The site on this bacterial NUDIX hydrolase posed a mixed chemical problem. Its strands offered aromatic and aliphatic side chains alongside exposed backbone groups, while the surrounding helices and loops carried both acids and bases. A binder, here a nanobody, had to cover nonpolar surface without stranding polar groups. All structures and binding effects below were model predictions, and experiments might show otherwise.

Target sequence: MKSYTVCYLIRDDKILMLYRNKKEVDINKGKWIGVGGKIELGESPHESVKREVTEETGYILNECILRGMLIFVYNGITEYIYVFTSEDFSGEIITCDEGDLKYIPKQEILDLNIWEGDKYFLKDIIDDKKEFFVYRMEYENDKLIDVKKEQ

Starting nanobody: DVQLVESGGGLVQAGGSLRLSCAASGFTVNNYTMYWGRQAPGKGREWVSGIVAGSDITAYASSVKGRFTISRDNAKNTLYLQMNNLKPEDTALYYCVKEEGVLLRSPFLSDSDLYWGQGTQVTVSS

Predicted starting complex, target first:
């Protein structure tokens, strides 16, 4: 069972997004996603998200907030994603090998080419809803077939 | 247990063809992004071709584009590489490769994100 982190870095009413465009074979190719990756053996979600943000952006998180969880069901295979935000980070942004990093105005986020299921929790983040969320999202290949807010 | 068993390699003259097979068990091939990789003598592993999970989206290294075709047969749970117009520089150990997770967000370069088979030898004589 695989677990991942994603972090949405927020500054000046913009969110740092990663446009996946640098690898030819990538299920995320052509999509905008948050910064993150696989939780490694022996890591907590907080440890993982701090490491991934530094690796991918060069930033150092001074704080991060666990906003919720995604129960991602792909063709019957369940994976978990811990969703963080941060408004307090330092350092200089770097070139990311996975794609292009860009601050996108909050008002434009839901119009980006993103996983359809991401629109649900991203709306909560954009609207600054503080309640811990749990979304179950079921895909059949690239098609979102069910979404349930379980918390 | 995840298991990848490659077959179909062998000795072939330049200009010839081979079809590699990767029989998979312990998982459903269609649910994961799959690759063929190779390692020529004295060189590092290199990417050859890939097929994106749950789709017909494929891609190829420039050195093989137009000559090689990746495919899968979901009924047999098997990944294929059709290799046409083979060249001596195609000589390598060819590996079937599985991404470890469905939504792998990490770079392809990490070996911890990939499960590699044992490989099948392809030797192309001039």
């Amino acid at each position: 069972m695989k677990s991942y982190t994603v972090c949405y870095l927020i500054r000046d009413d913009k969110i740092l997004m990663l446009y996946r465009n640098k690898k030819e074979v990538d299920i995320n190719k052509g999509k905008w996603i948050g910064v993150g990756g696989k939780i490694e053996l022996g890591e907590s979600p907080h440890e993982s998200v701090k490491r991934e943000v530094t690796e991918e952006t060069g930033y150092i998180l001074n704080e991060c907030i666990l906003r919720g969880m995604l129960i991602f069901v792909y063709n019957g295979i369940t994976e978990y994603i811990y969703v963080f935000t941060s408004e307090d980070f330092s350092g200089e942004i770097i070139t990311c090998d996975e794609g292009d990093l860009k601050y996108i105005p909050k008002q434009e986020i839901l119009d980006l080419n993103i996983w359809e299921g991401d629109k649900y929790f991203l709306k909560d983040i954009i609207d600054d809803k503080k309640e811990f969320f749990v979304y179950r999202m079921e895909y059949e290949n690239d098609k979102l077939i069910d979404v349930k807010k379980e918390q | 247990d995840v298991q990848l068993v490659e077959s179909g390699g062998g000795l072939v003259q330049a200009g010839g063809s081979l079809r590699l097979s990767c029989a998979a068990s312990g998982f459903t091939v269609n649910n994961y992004t799959m690759y063929w990789g190779r390692q020529a003598p004295g060189k590092g592993r290199e990417w050859v071709s890939g097929i994106v999970a749950g789709s017909d989206i494929t891609a190829y290294a420039s050195s093989v584009k137009g000559r090689f075709t990746i495919s899968r047969d979901n009924a047999k749970n098997t990944l294929y590489l059709q290799m046409n117009n083979l060249k001596p520089e195609d000589t390598a150990l060819y590996y079937c490769v599985k991404e470890e997770g469905v939504l792998l967000r990490s770079p392809f370069l990490s070996d911890s994100d990939l499960y590699w088979g044992q490989g099948t030898q392809v030797t192309v004589s001039s």

Numbering ran sequentially along each chain rather than by an antibody scheme. Every swap was made in the nanobody, and each variant was compared with its parent, the best design up to that point.

## Positions 102, 105 and 107

The first variant, V102→I/R105→I/P107→G, altered CDR3. V102 had rested on target Y74, I77 and E79, R105 on target I33, and P107 on target E98. Predicted binding was stronger, and this became the parent. I102 retained the valine's contacts. I105 kept a backbone hydrogen bond to target R20 while settling against Y4, G36, G37 and I81, and the G107 backbone bonded to target K23 and E98. Nonpolar packing and a freer backbone may both have helped, but their effects were not separated.

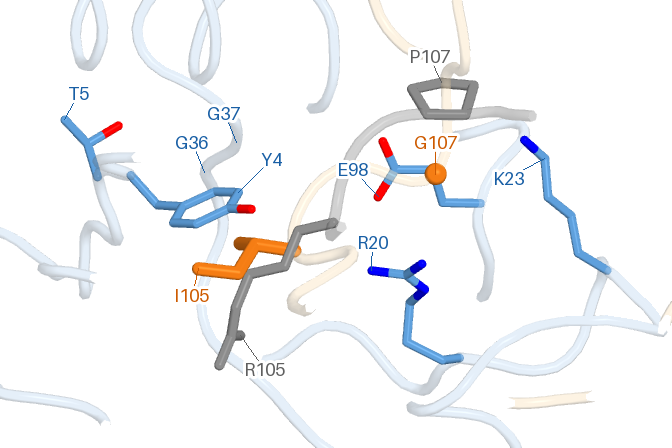
R105→I/P107→G, with old side chains gray, new ones orange, and target residues including Y4, R20, K23 and E98 blue. The close-ups each come from a single predicted structure, whose polar contacts are dashed; a bond that most other predictions lack is treated as absent in the text.

## Positions 50 and 105

In G50→M/I105→Y, the CDR2 glycine had only grazed target V25, whereas I105 had lain against the strands. The variant was a much poorer predicted binder. M50 reached target V25 and I27, and Y105 bonded to target G37 and D118, but the pose shifted and CDR1 lost contacts with target N75 and I77. The added bulk at either position may have displaced the nanobody.

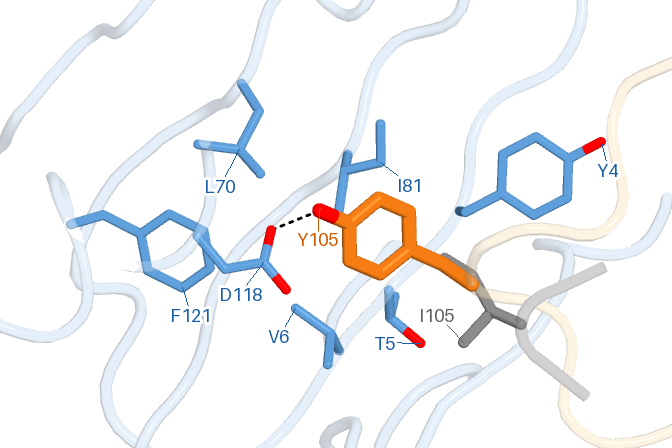
I105→Y near target Y4, V6, I81 and D118.

## Positions 54, 106 and 108

G54→H/S106→A/F108→Y replaced a glycine whose backbone bonded to target Y74, a serine bonded to target E98, and a phenylalanine lying on target D97. Predicted binding was far weaker. Although H54 formed hydrogen bonds to target N75 and N141, A106 and Y108 made only glancing contact. Binder A53, I105 and G107 each lost a backbone bond, suggesting that both loops sat less well.

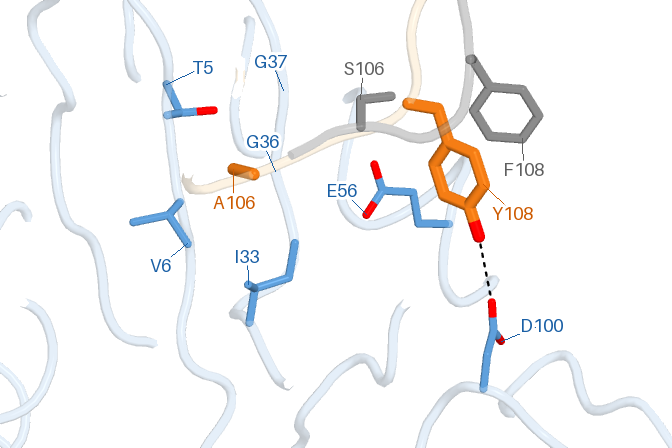
S106→A/F108→Y, with the old binder laid onto the new pose, near target I33, G36, G37 and E56.

## Position 108

F108→R changed only the ring that rested on target D97. This gave a better predicted binder and the next parent. R108 formed a salt bridge with target E98, and later models of it also showed bridges to E52, E55 and E56, despite the nearby R51. A cation probably suited this acidic cluster better than a neutral ring.

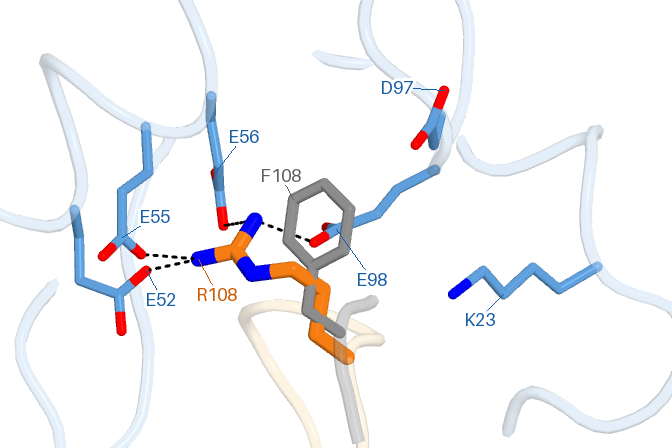
F108→R among target E52, E55, E56, D97 and E98.

## Positions 35, 54 and 106

Before Y35→L/G54→S/S106→Y, the CDR1 tyrosine touched target V25, G54 skimmed target Y74 and N141, and S106 shared a backbone hydrogen bond with target G36. The swaps weakened predicted binding greatly. L35 still met V25, and S54 gained hydrogen bonds, but Y106 lay on target V6 and I81 without the G36 bond. Binder A53 and L103 also lost backbone bonds. The large ring may have disturbed CDR3, though it was not tested alone.

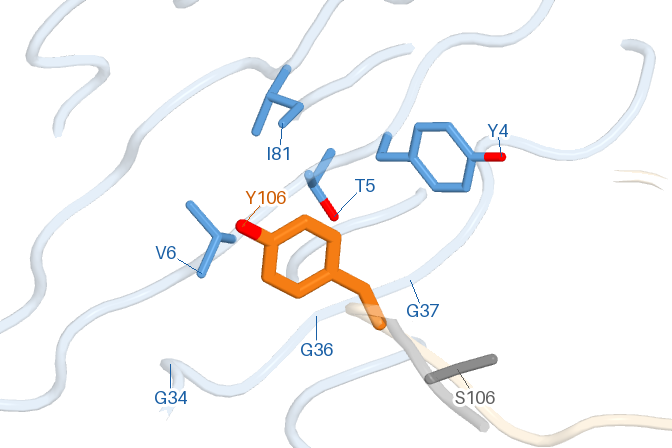
S106→Y near target V6, G36, G37 and I81.

## Positions 104 and 112

L104→N/S112→D replaced a leucine that bonded through its backbone to target R20 and N28, and a serine at the fringe of target K38 and E40. Predicted binding was stronger, so both swaps were carried forward. N104 kept the same bonds, and D112 scarcely reached K38. The contacts did not explain the gain.

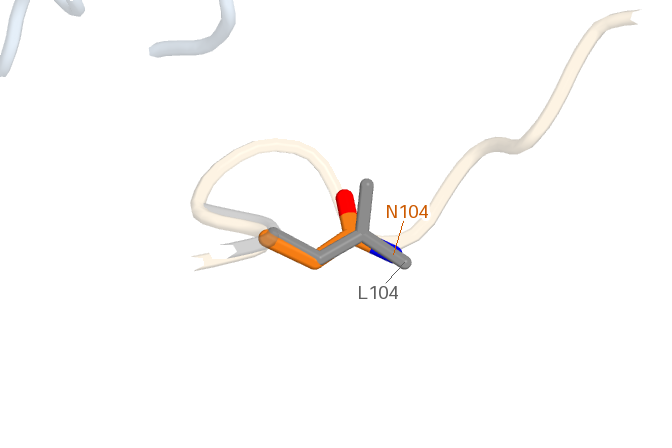
L104→N, with no target residue close enough to be drawn.

## Positions 54 and 104: aspartate and valine

G54→D/N104→V altered the glycine beside target Y74 and N141 and the asparagine held by target R20 and N28. A far poorer predicted binder resulted. V104 preserved the backbone bonds. D54 bonded to target N141, but binder N30 lost its own bond to that residue, and A53 lost its bond to target Y74. A side chain at 54 may have displaced its neighbours' interactions.

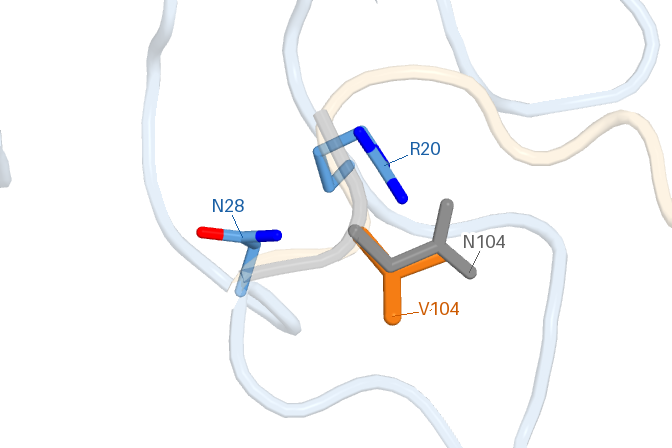
N104→V beside target R20 and N28.

## Positions 54 and 104: arginine and histidine

G54→R/N104→H changed the same residues, near target Y74/N141 and R20/N28 respectively. Predicted binding was much weaker. No reliable pose emerged, so new contacts could not be assigned. Every replacement of G54 had accompanied a large loss, consistent with limited room there, although other swaps were always present.

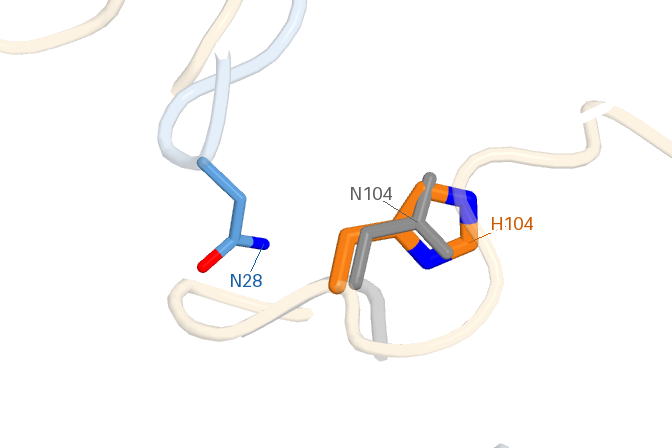
N104→H beside target N28.

## Positions 31 and 108

In N31→D/R108→K, the CDR1 asparagine had touched target N75 and I77, and the arginine had engaged the glutamate cluster. Predicted binding was essentially unchanged, and the parent was retained. D31 reproduced the asparagine's contacts, while K108 bridged only to target E55 and rested on E98. Positive charge perhaps mattered more than the full network of bridges.

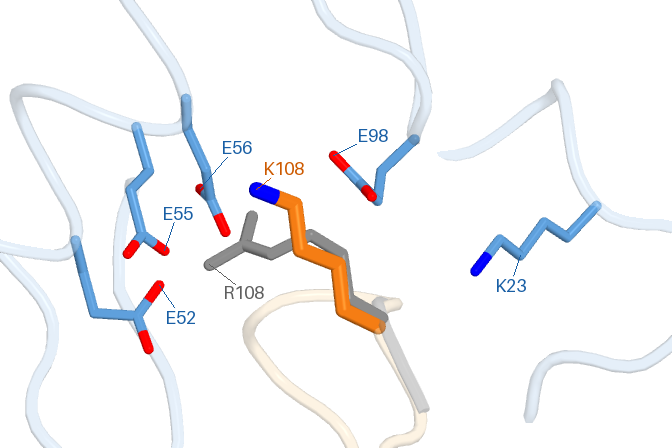
R108→K near target E52, E55, E56 and E98.

## Positions 32 and 103

Y32→A/L103→R removed a ring lying on target I77 and a leucine nestled among target Y4, F72 and I81. The variant was a comparable predicted binder and was not adopted. A32 made no lasting contact. R103 preserved the packing, reached target W115 and formed a salt bridge with D118, although binder S106 lost its bond to target G36. Arginine's hydrocarbon stem apparently stood in for leucine, and gains may have offset losses.

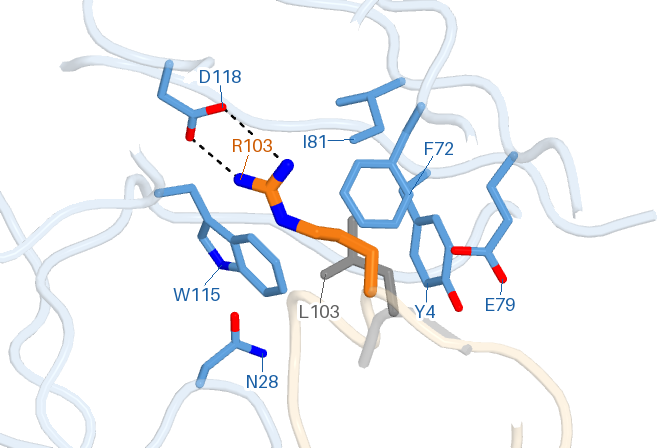
L103→R among target Y4, F72, I81, W115 and D118.

## Positions 32, 108 and 113

Y32→E/R108→Y/D113→N affected the contact with target I77, the bridges to the target glutamates, and a salt bridge to target K38. Predicted binding became far weaker. E32 paired with target K2, but Y108 lay against target K23, N113 only brushed K38, and CDR1 lost bonds to target N75 and N141. Neutralising both CDR3 charges was a plausible cause, though not an isolated one.

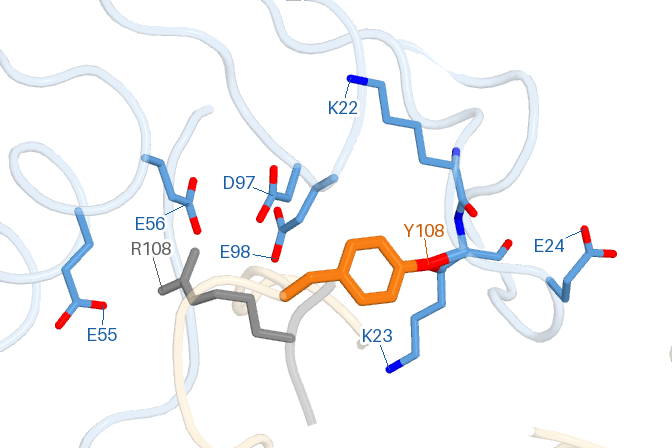
R108→Y near target K22, K23, E55 and E98.

## Positions 52 and 102

V52→S/I102→R replaced the CDR2 valine covering target V25, D26 and I27, and the isoleucine against target Y74, I77 and E79. The result was a much poorer predicted binder. Its pose was too uncertain to interpret, but placing polar groups on two largely nonpolar patches was probably costly.

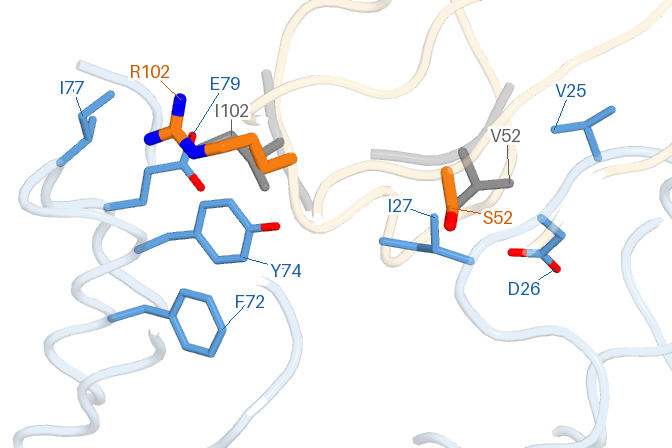
I102→R/V52→S with target V25, I27, Y74, I77 and E79.

## Position 35

Y35→W enlarged the ring that rested on target V25. Predicted binding hardly moved, and the parent stayed. W35 met V25 only lightly, so the larger ring seemingly found no additional surface to cover.

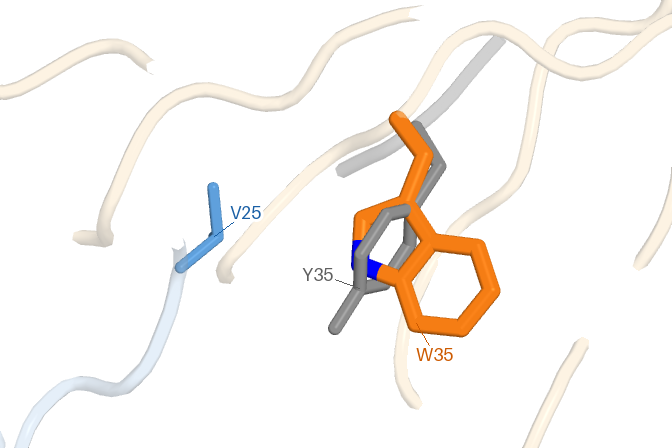
Y35→W beside target V25.

## Positions 33 and 107

In T33→H/G107→L, the CDR1 threonine had grazed target V25, and the glycine backbone had bonded to target K23. Predicted binding was weaker. H33 covered target V25 and I27, and L107 lay against target R20, K23, D26 and E98, yet the K23 bond and the bond from binder S106 to target G36 disappeared. Extra packing may have come at the expense of CDR3 geometry.

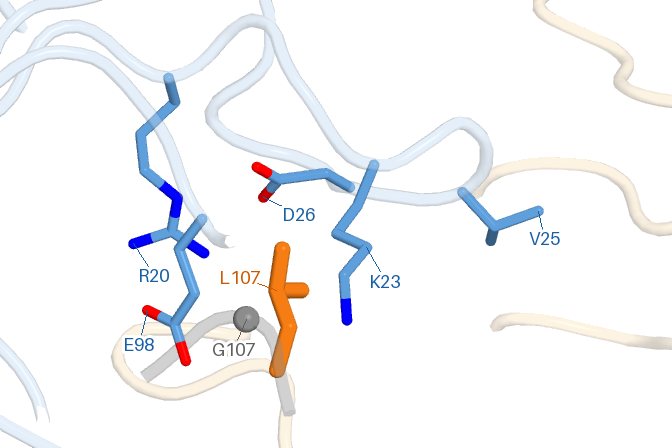
G107→L near target R20, K23, D26 and E98.

## Position 100

E100→D shortened a CDR3 acid lying against target K2. Predicted binding stayed about level, and the swap was not kept. D100 formed salt bridges with target K2 and K38, which perhaps repaid little more than the cost of shedding water.

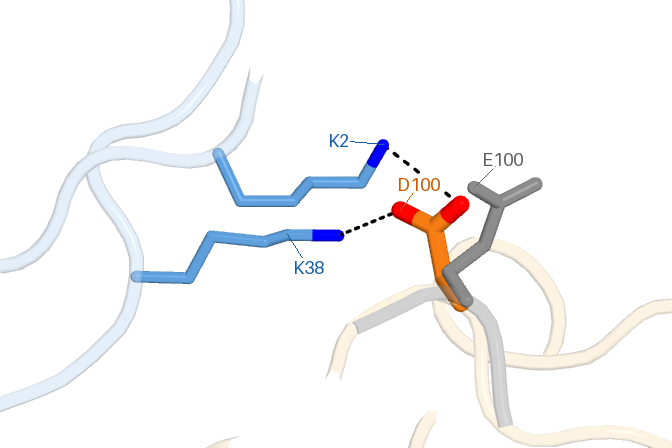
E100→D beside target K2 and K38.

## What the predictions favored

The best design combined V102→I/L104→N/R105→I/P107→G/F108→R/S112→D. It was a far better predicted binder than the start, with a confidently modelled interface.

Final nanobody: DVQLVESGGGLVQAGGSLRLSCAASGFTVNNYTMYWGRQAPGKGREWVSGIVAGSDITAYASSVKGRFTISRDNAKNTLYLQMNNLKPEDTALYYCVKEEGILNISGRLSDDDLYWGQGTQVTVSS

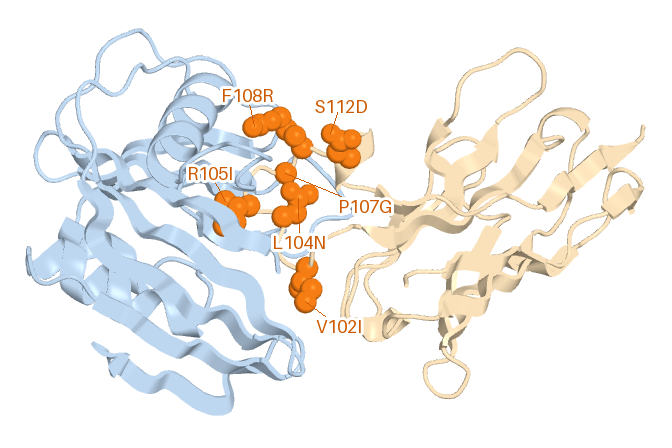
The final complex, with the target pale blue, the binder pale orange, and side chains differing from the start as orange spheres.

CDR3 carried most of the interface. The predictions favored aliphatic side chains at binder 102 and 105, against target Y74/I77 and Y4/I81, and at 52, over target V25/I27. Position 103 accepted leucine or arginine against target F72. The clearest preference was for a cation at 108, facing the target glutamates, while D113 supplied an acid for target K38 and N30 and N31 bonded to target N141 and N75.

Backbone hydrogen bonds from binder 102–107 ran through the site, and the best design had asparagine at 104, serine at 106 and glycine at 107. On the less certain evidence of combined swaps, the predictions argued against replacing G54, adding bulk at 50 or 105–107, making 52 and 102 polar, or neutralising 108 and 113. New side-chain contacts generally failed to help when existing backbone bonds were lost.